Mutations in a minibinder against a bacterial DUF4440 domain-containing protein

The target was a bacterial DUF4440 domain-containing protein.

Target sequence: MKNRFIKFTAGIFIMSLLLSYTVNAQKNDREMILSQIETLFDGMRAGDSSAVSKVFSSDATMQSISKDREGNTRISQGSLSGFKNAVATPRNDILDERVGKIQINIDDNLATAWVPYSFYVGDNFSHCGVNSFQFAKTSEGWMAISIVDTRRRTECIEEL

Starting binder sequence: EKITEEEYYDYADRLHDKTEYYRKVKNKSEEEKKKYELFSAAHFYLQLVGNPEKEQIEKVLKQ

All structures here were modeled, and every effect on binding is a prediction drawn from them, not a measurement.

With the starting binder as the template, the first mutant changed Tyr8 to Asp and Tyr9 to Gln in helix 1. Tyr8 had grazed the target's Arg153, and Tyr9 had rested against its Arg69. The pair was computed to be unfavorable. The binder could not be placed reliably, so losing either ring, or both, may have been responsible.

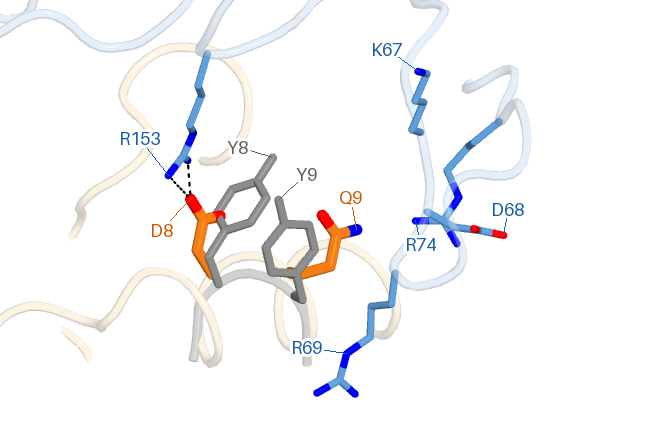
Tyr8 to Asp and Tyr9 to Gln near target Arg69 and Arg153, with old side chains gray, new ones orange and target residues blue. The close-ups each come from a single predicted structure, whose polar contacts are dashed; the discussion ignores those that don't recur across predictions.

In helix 2, Ala41, which sat against target Gly82, was changed to Gly. The computed effect was neutral. Glycine only brushed Gly82, while binder Phe44 picked up target Met62, suggesting that the methyl group was dispensable.

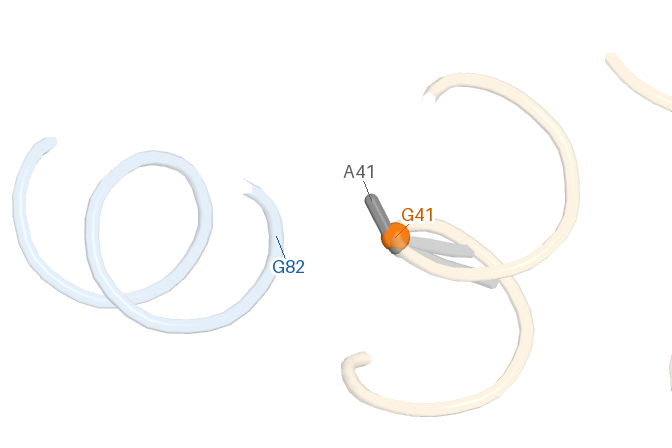
Ala41 to Gly beside target Gly82.

Ala12 to Val altered a helix 1 residue that just reached target Arg74. This too was computed to be neutral. Valine made the same faint contact, so its extra bulk apparently found little to cover.

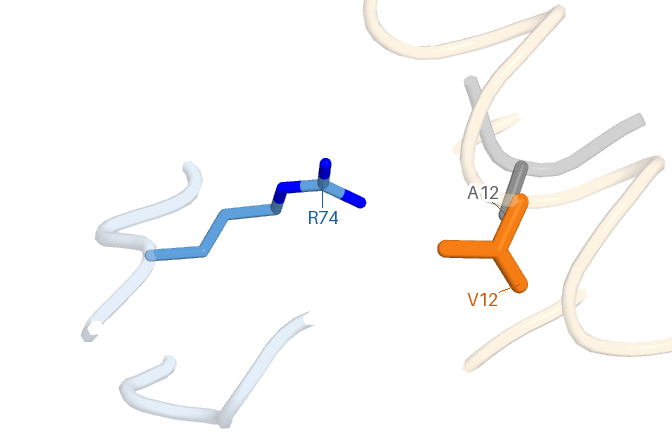
Ala12 to Val beside target Arg74.

Tyr9 to Leu replaced the ring lying against target Arg69. No real change was computed. Leucine lay against the same arginine, whose hydrocarbon stem probably did not require an aromatic partner.

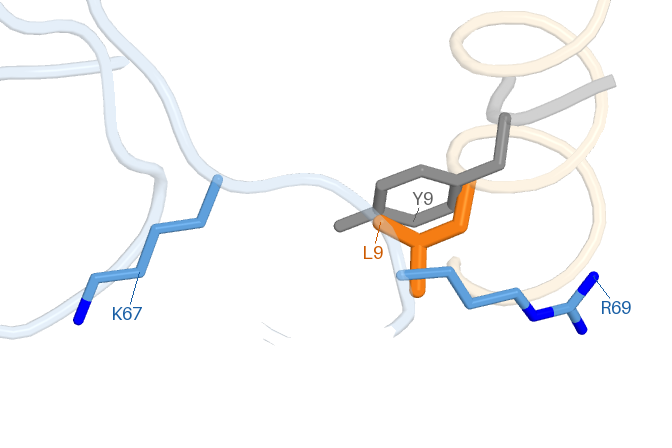
Tyr9 to Leu with target Lys67 and Arg69.

The next mutant combined Tyr8 to His with Leu48 to Phe. Tyr8 had skimmed target Arg153, while Leu48, in helix 2, had packed against target Phe119 and made a backbone hydrogen bond to Ser126. Together they were computed to be unfavorable, and no dependable bound arrangement emerged. A rigid ring may have crowded position 48, but the change at 8 could also have been the cause.

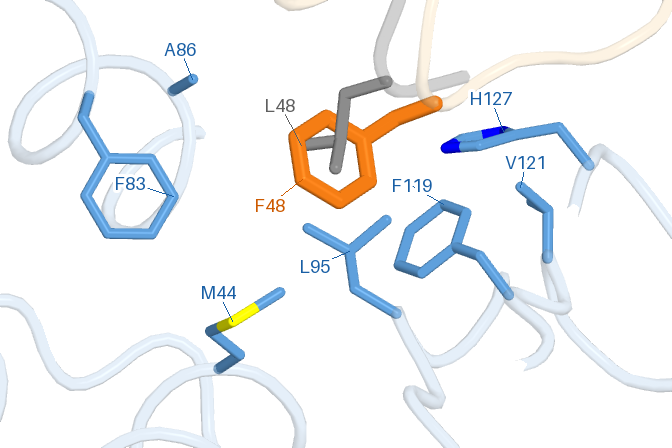
Leu48 to Phe among target Met44, Phe83, Leu95 and Phe119.

Asp10 to Asn was paired with Gln47 to Met. Asp10, in helix 1, had grazed target Arg69; Gln47, in helix 2, had packed on target Arg151 and hydrogen-bonded to it through the backbone. The result was computed to be neutral. Asn10 held no lasting contact, and Met47 lay against target Ser76 and Arg151 without the hydrogen bond, perhaps making up for it by packing.

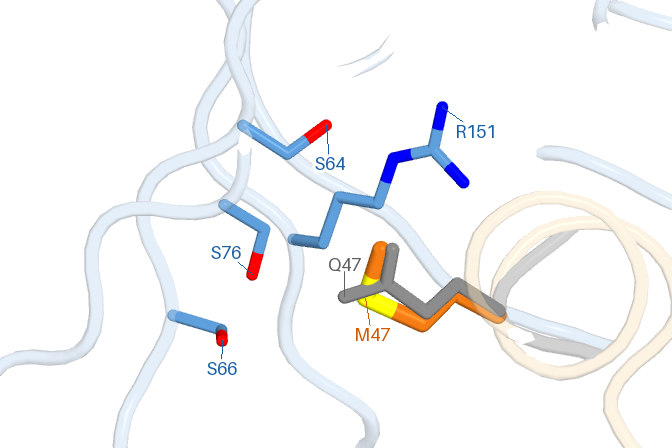
Gln47 to Met near target Ser76 and Arg151.

Tyr9 to His came with Tyr36 to Glu. The former tyrosine had leaned on target Arg69, and the latter, in helix 2, had brushed target Gln77. The mutant was computed to be level with the template. His9 still covered Arg69 and Glu36 had no steady partner, consistent with a tolerant position and a peripheral one.

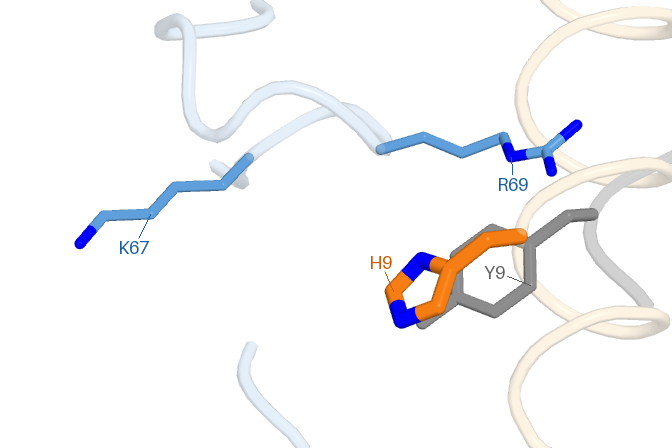
Tyr9 to His with target Lys67 and Arg69.

Phe44 to Gln changed a helix 2 residue that had packed against target Phe83. It was computed to be strongly favorable, and this mutant became the template. Glutamine kept the Phe83 contact, added target Gly78 and Gly82, and hydrogen-bonded to the backbone of target Ser79. Glycines leave the main chain exposed, so a slender side chain with a polar tip probably suited this surface better than a ring. Elsewhere, binder Lys2 gained a salt bridge with target Asp93, and binder Gln47 a hydrogen bond to target Ser76.

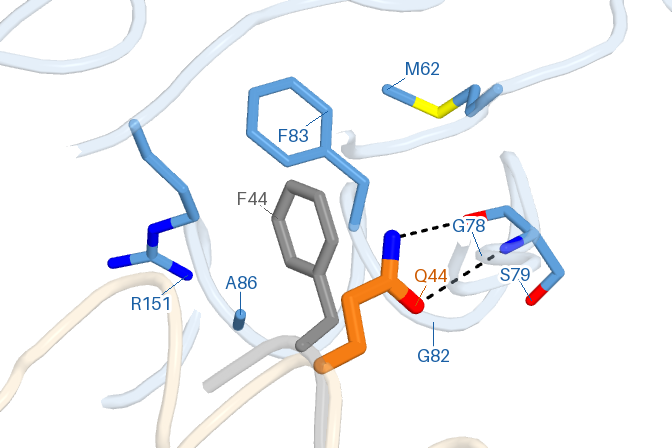
Phe44 to Gln with target Gly78, Ser79, Gly82 and Phe83.

Ile3 to Val and Ser40 to Asp followed. Ile3, in a loop, had no regular contact with the target, and Ser40, in helix 2, had only skimmed target Gln77. The pair was computed to be favorable, and both were carried into the new template. Val3 stayed clear of the target, whereas Asp40 packed on target Ser79 and hydrogen-bonded to its side chain and backbone. Binder His16 also gained a hydrogen bond to target Ser76, although the recent Lys2 and Gln47 bonds disappeared. A carboxylate accepts hydrogen bonds well, making Asp40 the likelier contributor, but neither mutation was tested alone.

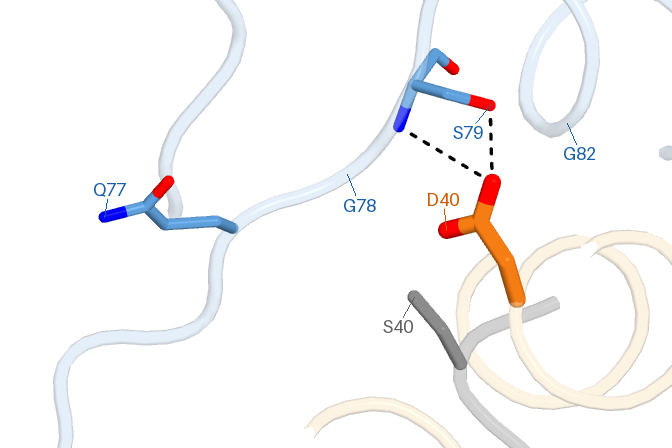
Ser40 to Asp near target Gln77, Gly78 and Ser79.

Asp40 to Glu lengthened the side chain bonded to target Ser79. The computed effect was strongly unfavorable. Glutamate kept those bonds and also touched target Gly78, so its own contacts did not explain the result. The extra carbon may have shifted the binder, since His16 lost its bond to target Ser76, Tyr45 its packing on target Arg91, and Leu48 its contact with target Met44.

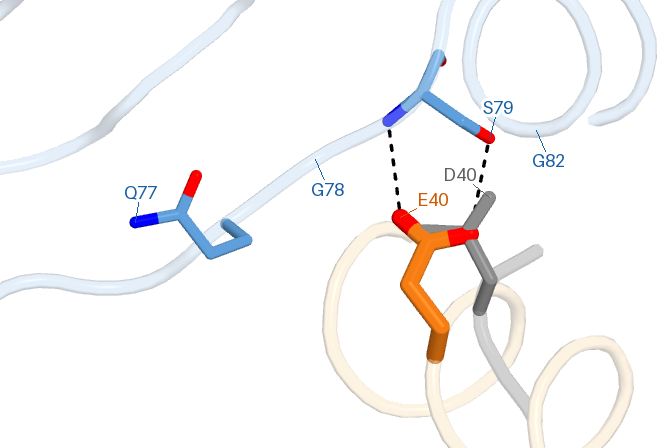
Asp40 to Glu near target Gly78 and Ser79.

Leu48, by then nestled against the target's Met44, Leu95 and Phe119, was changed to Met. The swap was computed to be neutral. Methionine kept Leu95 and Phe119, traded Met44 for target Phe83 and Ala86, and made a backbone hydrogen bond to target Ser126. A flexible nonpolar chain of similar volume seemed to fill the pocket comparably.

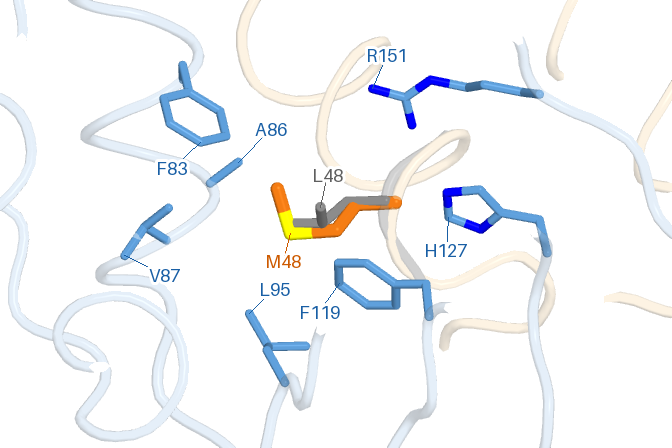
Leu48 to Met among target Phe83, Ala86, Leu95 and Phe119.

Glu5 to Asp shortened a loop residue that had made passing contact with target Arg153. It was computed to make little difference. Aspartate formed a salt bridge with Arg153, but such pairs often add little when exposed to water, and binder Gln47 lost its backbone bond to target Arg151.

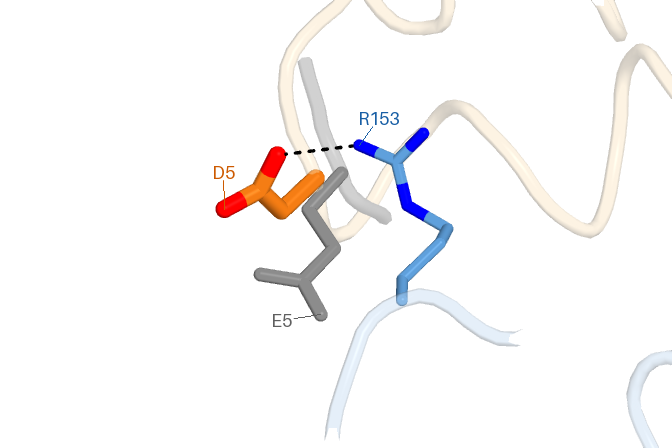
Glu5 to Asp beside target Arg153.

Gln47 to His replaced the residue packed on and backbone-bonded to target Arg151. The computed outcome was again neutral. Histidine preserved both interactions and added a hydrogen bond to target Asp149, which perhaps only repaid the cost of displacing water.

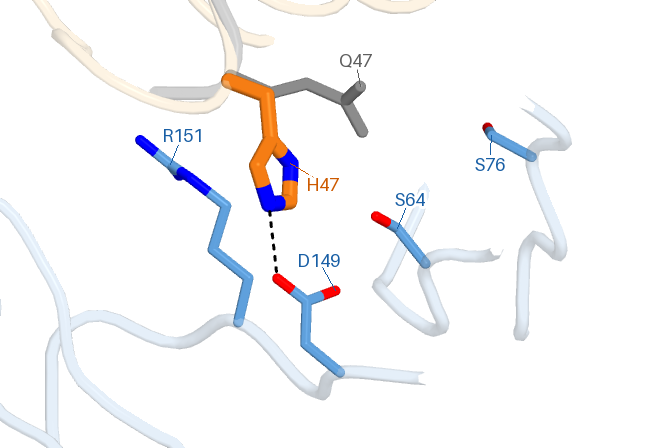
Gln47 to His with target Asp149 and Arg151.

Asp40 to Asn was combined with His43 to Glu, also in helix 2. Asp40 had been bonded to target Ser79, and His43 had lightly touched target Ser76. This combination was computed to be unfavorable. Asn40 merely grazed target Gln77, Gly78 and Ser79, while Glu43 gained a hydrogen bond to Ser76 and binder His16 lost its own. Either the missing carboxylate at 40 or competition for Ser76 could have accounted for the decline.

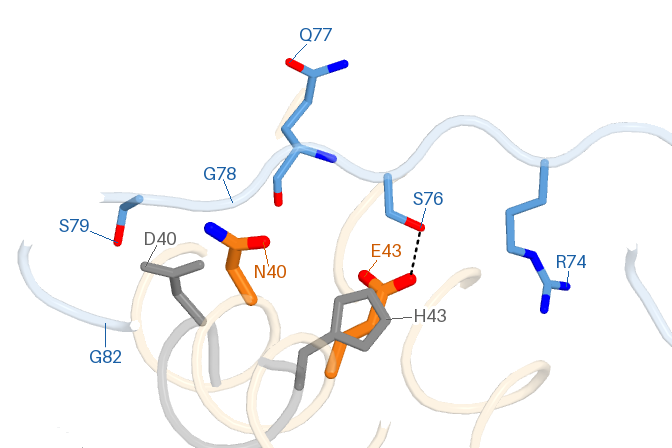
Asp40 to Asn and His43 to Glu along target Ser76, Gln77, Gly78 and Ser79.

Gln47 to Met returned alongside Leu48 to Val, altering the residues that lay on target Arg151 and on target Met44, Leu95 and Phe119, respectively. A strongly unfavorable effect was computed. Met47 kept its Arg151 contacts and added target Ser64 and Ser76; Val48 touched target Phe83, Leu95 and Phe119 but not Met44. Since Met47 had been tolerated in an earlier mutant, the shorter valine was the likelier cause, though it was not isolated.

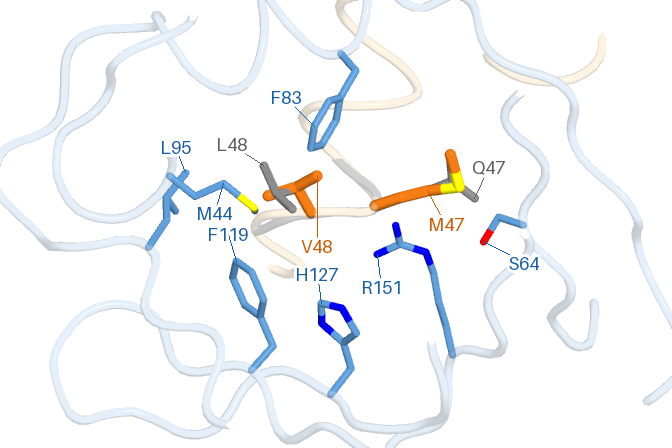
Gln47 to Met and Leu48 to Val near target Phe83, Leu95, Phe119 and Arg151.

Leu48 to Thr was tested alone in the same pocket of target Met44, Leu95 and Phe119. It was computed to be strongly unfavorable, and the model settled on no trustworthy complex. Threonine is short and branches next to the backbone, like valine, and its hydroxyl would probably have lacked a partner among these nonpolar residues.

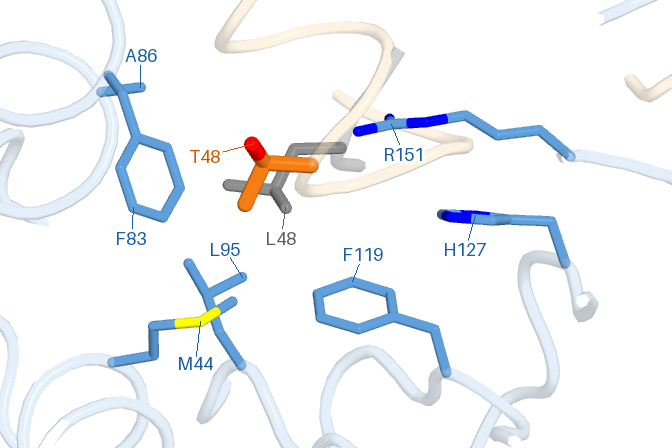
Leu48 to Thr among target Met44, Leu95 and Phe119.

Glu6 to Asp shortened a helix 1 residue that held target Arg69 through a salt bridge and a backbone hydrogen bond. This was computed to be neutral. Both interactions survived, presumably because the flexible arginine could reach either acid.

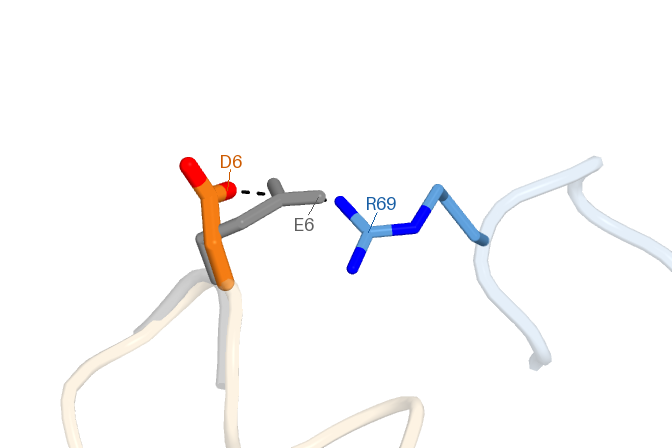
Glu6 to Asp beside target Arg69.

The best design overall carried Ile3 to Val, Ser40 to Asp and Phe44 to Gln. It was computed to be far more favorable than the starting binder, with a confidently modeled interface.

Final binder sequence: EKVTEEEYYDYADRLHDKTEYYRKVKNKSEEEKKKYELFDAAHQYLQLVGNPEKEQIEKVLKQ

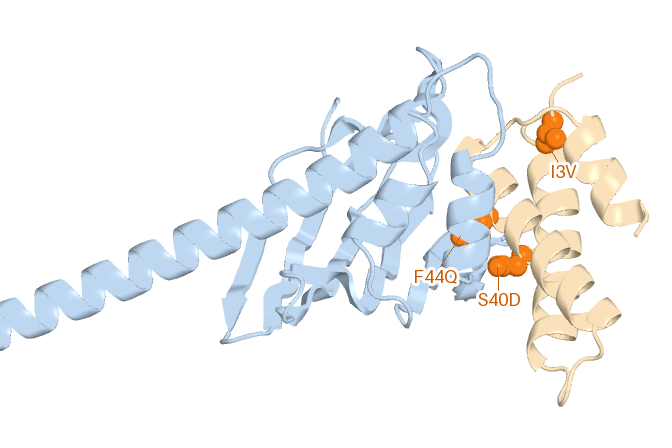
The final complex, with the target pale blue, the binder pale orange and side chains that differ from the start as orange spheres.

For this target, the predictions favor a helix 2 that combines polar and nonpolar anchors. They favor Gln over Phe at binder position 44, against target Phe83 and the Ser79 backbone, and Asp at 40 to bond with Ser79. Position 48 suits Leu or Met, reaching target Leu95 and Phe119. Binder Tyr45 and Val49 at target Arg91, and Asp13 and His16 at target Arg74, also carried the modeled interface but were never varied. There was more latitude opposite the other target arginines, with Glu or Asp at binder position 6, Tyr, Leu or His at 9, and Gln, His or possibly Met at 47.

The predictions argue against Glu at binder position 40 and Thr at 48. Asn at 40, Val or Phe at 48, and replacement of Tyr8 also call for caution, although each appeared only in double mutants. Extra salt bridges and hydrogen bonds did not reliably improve predicted binding.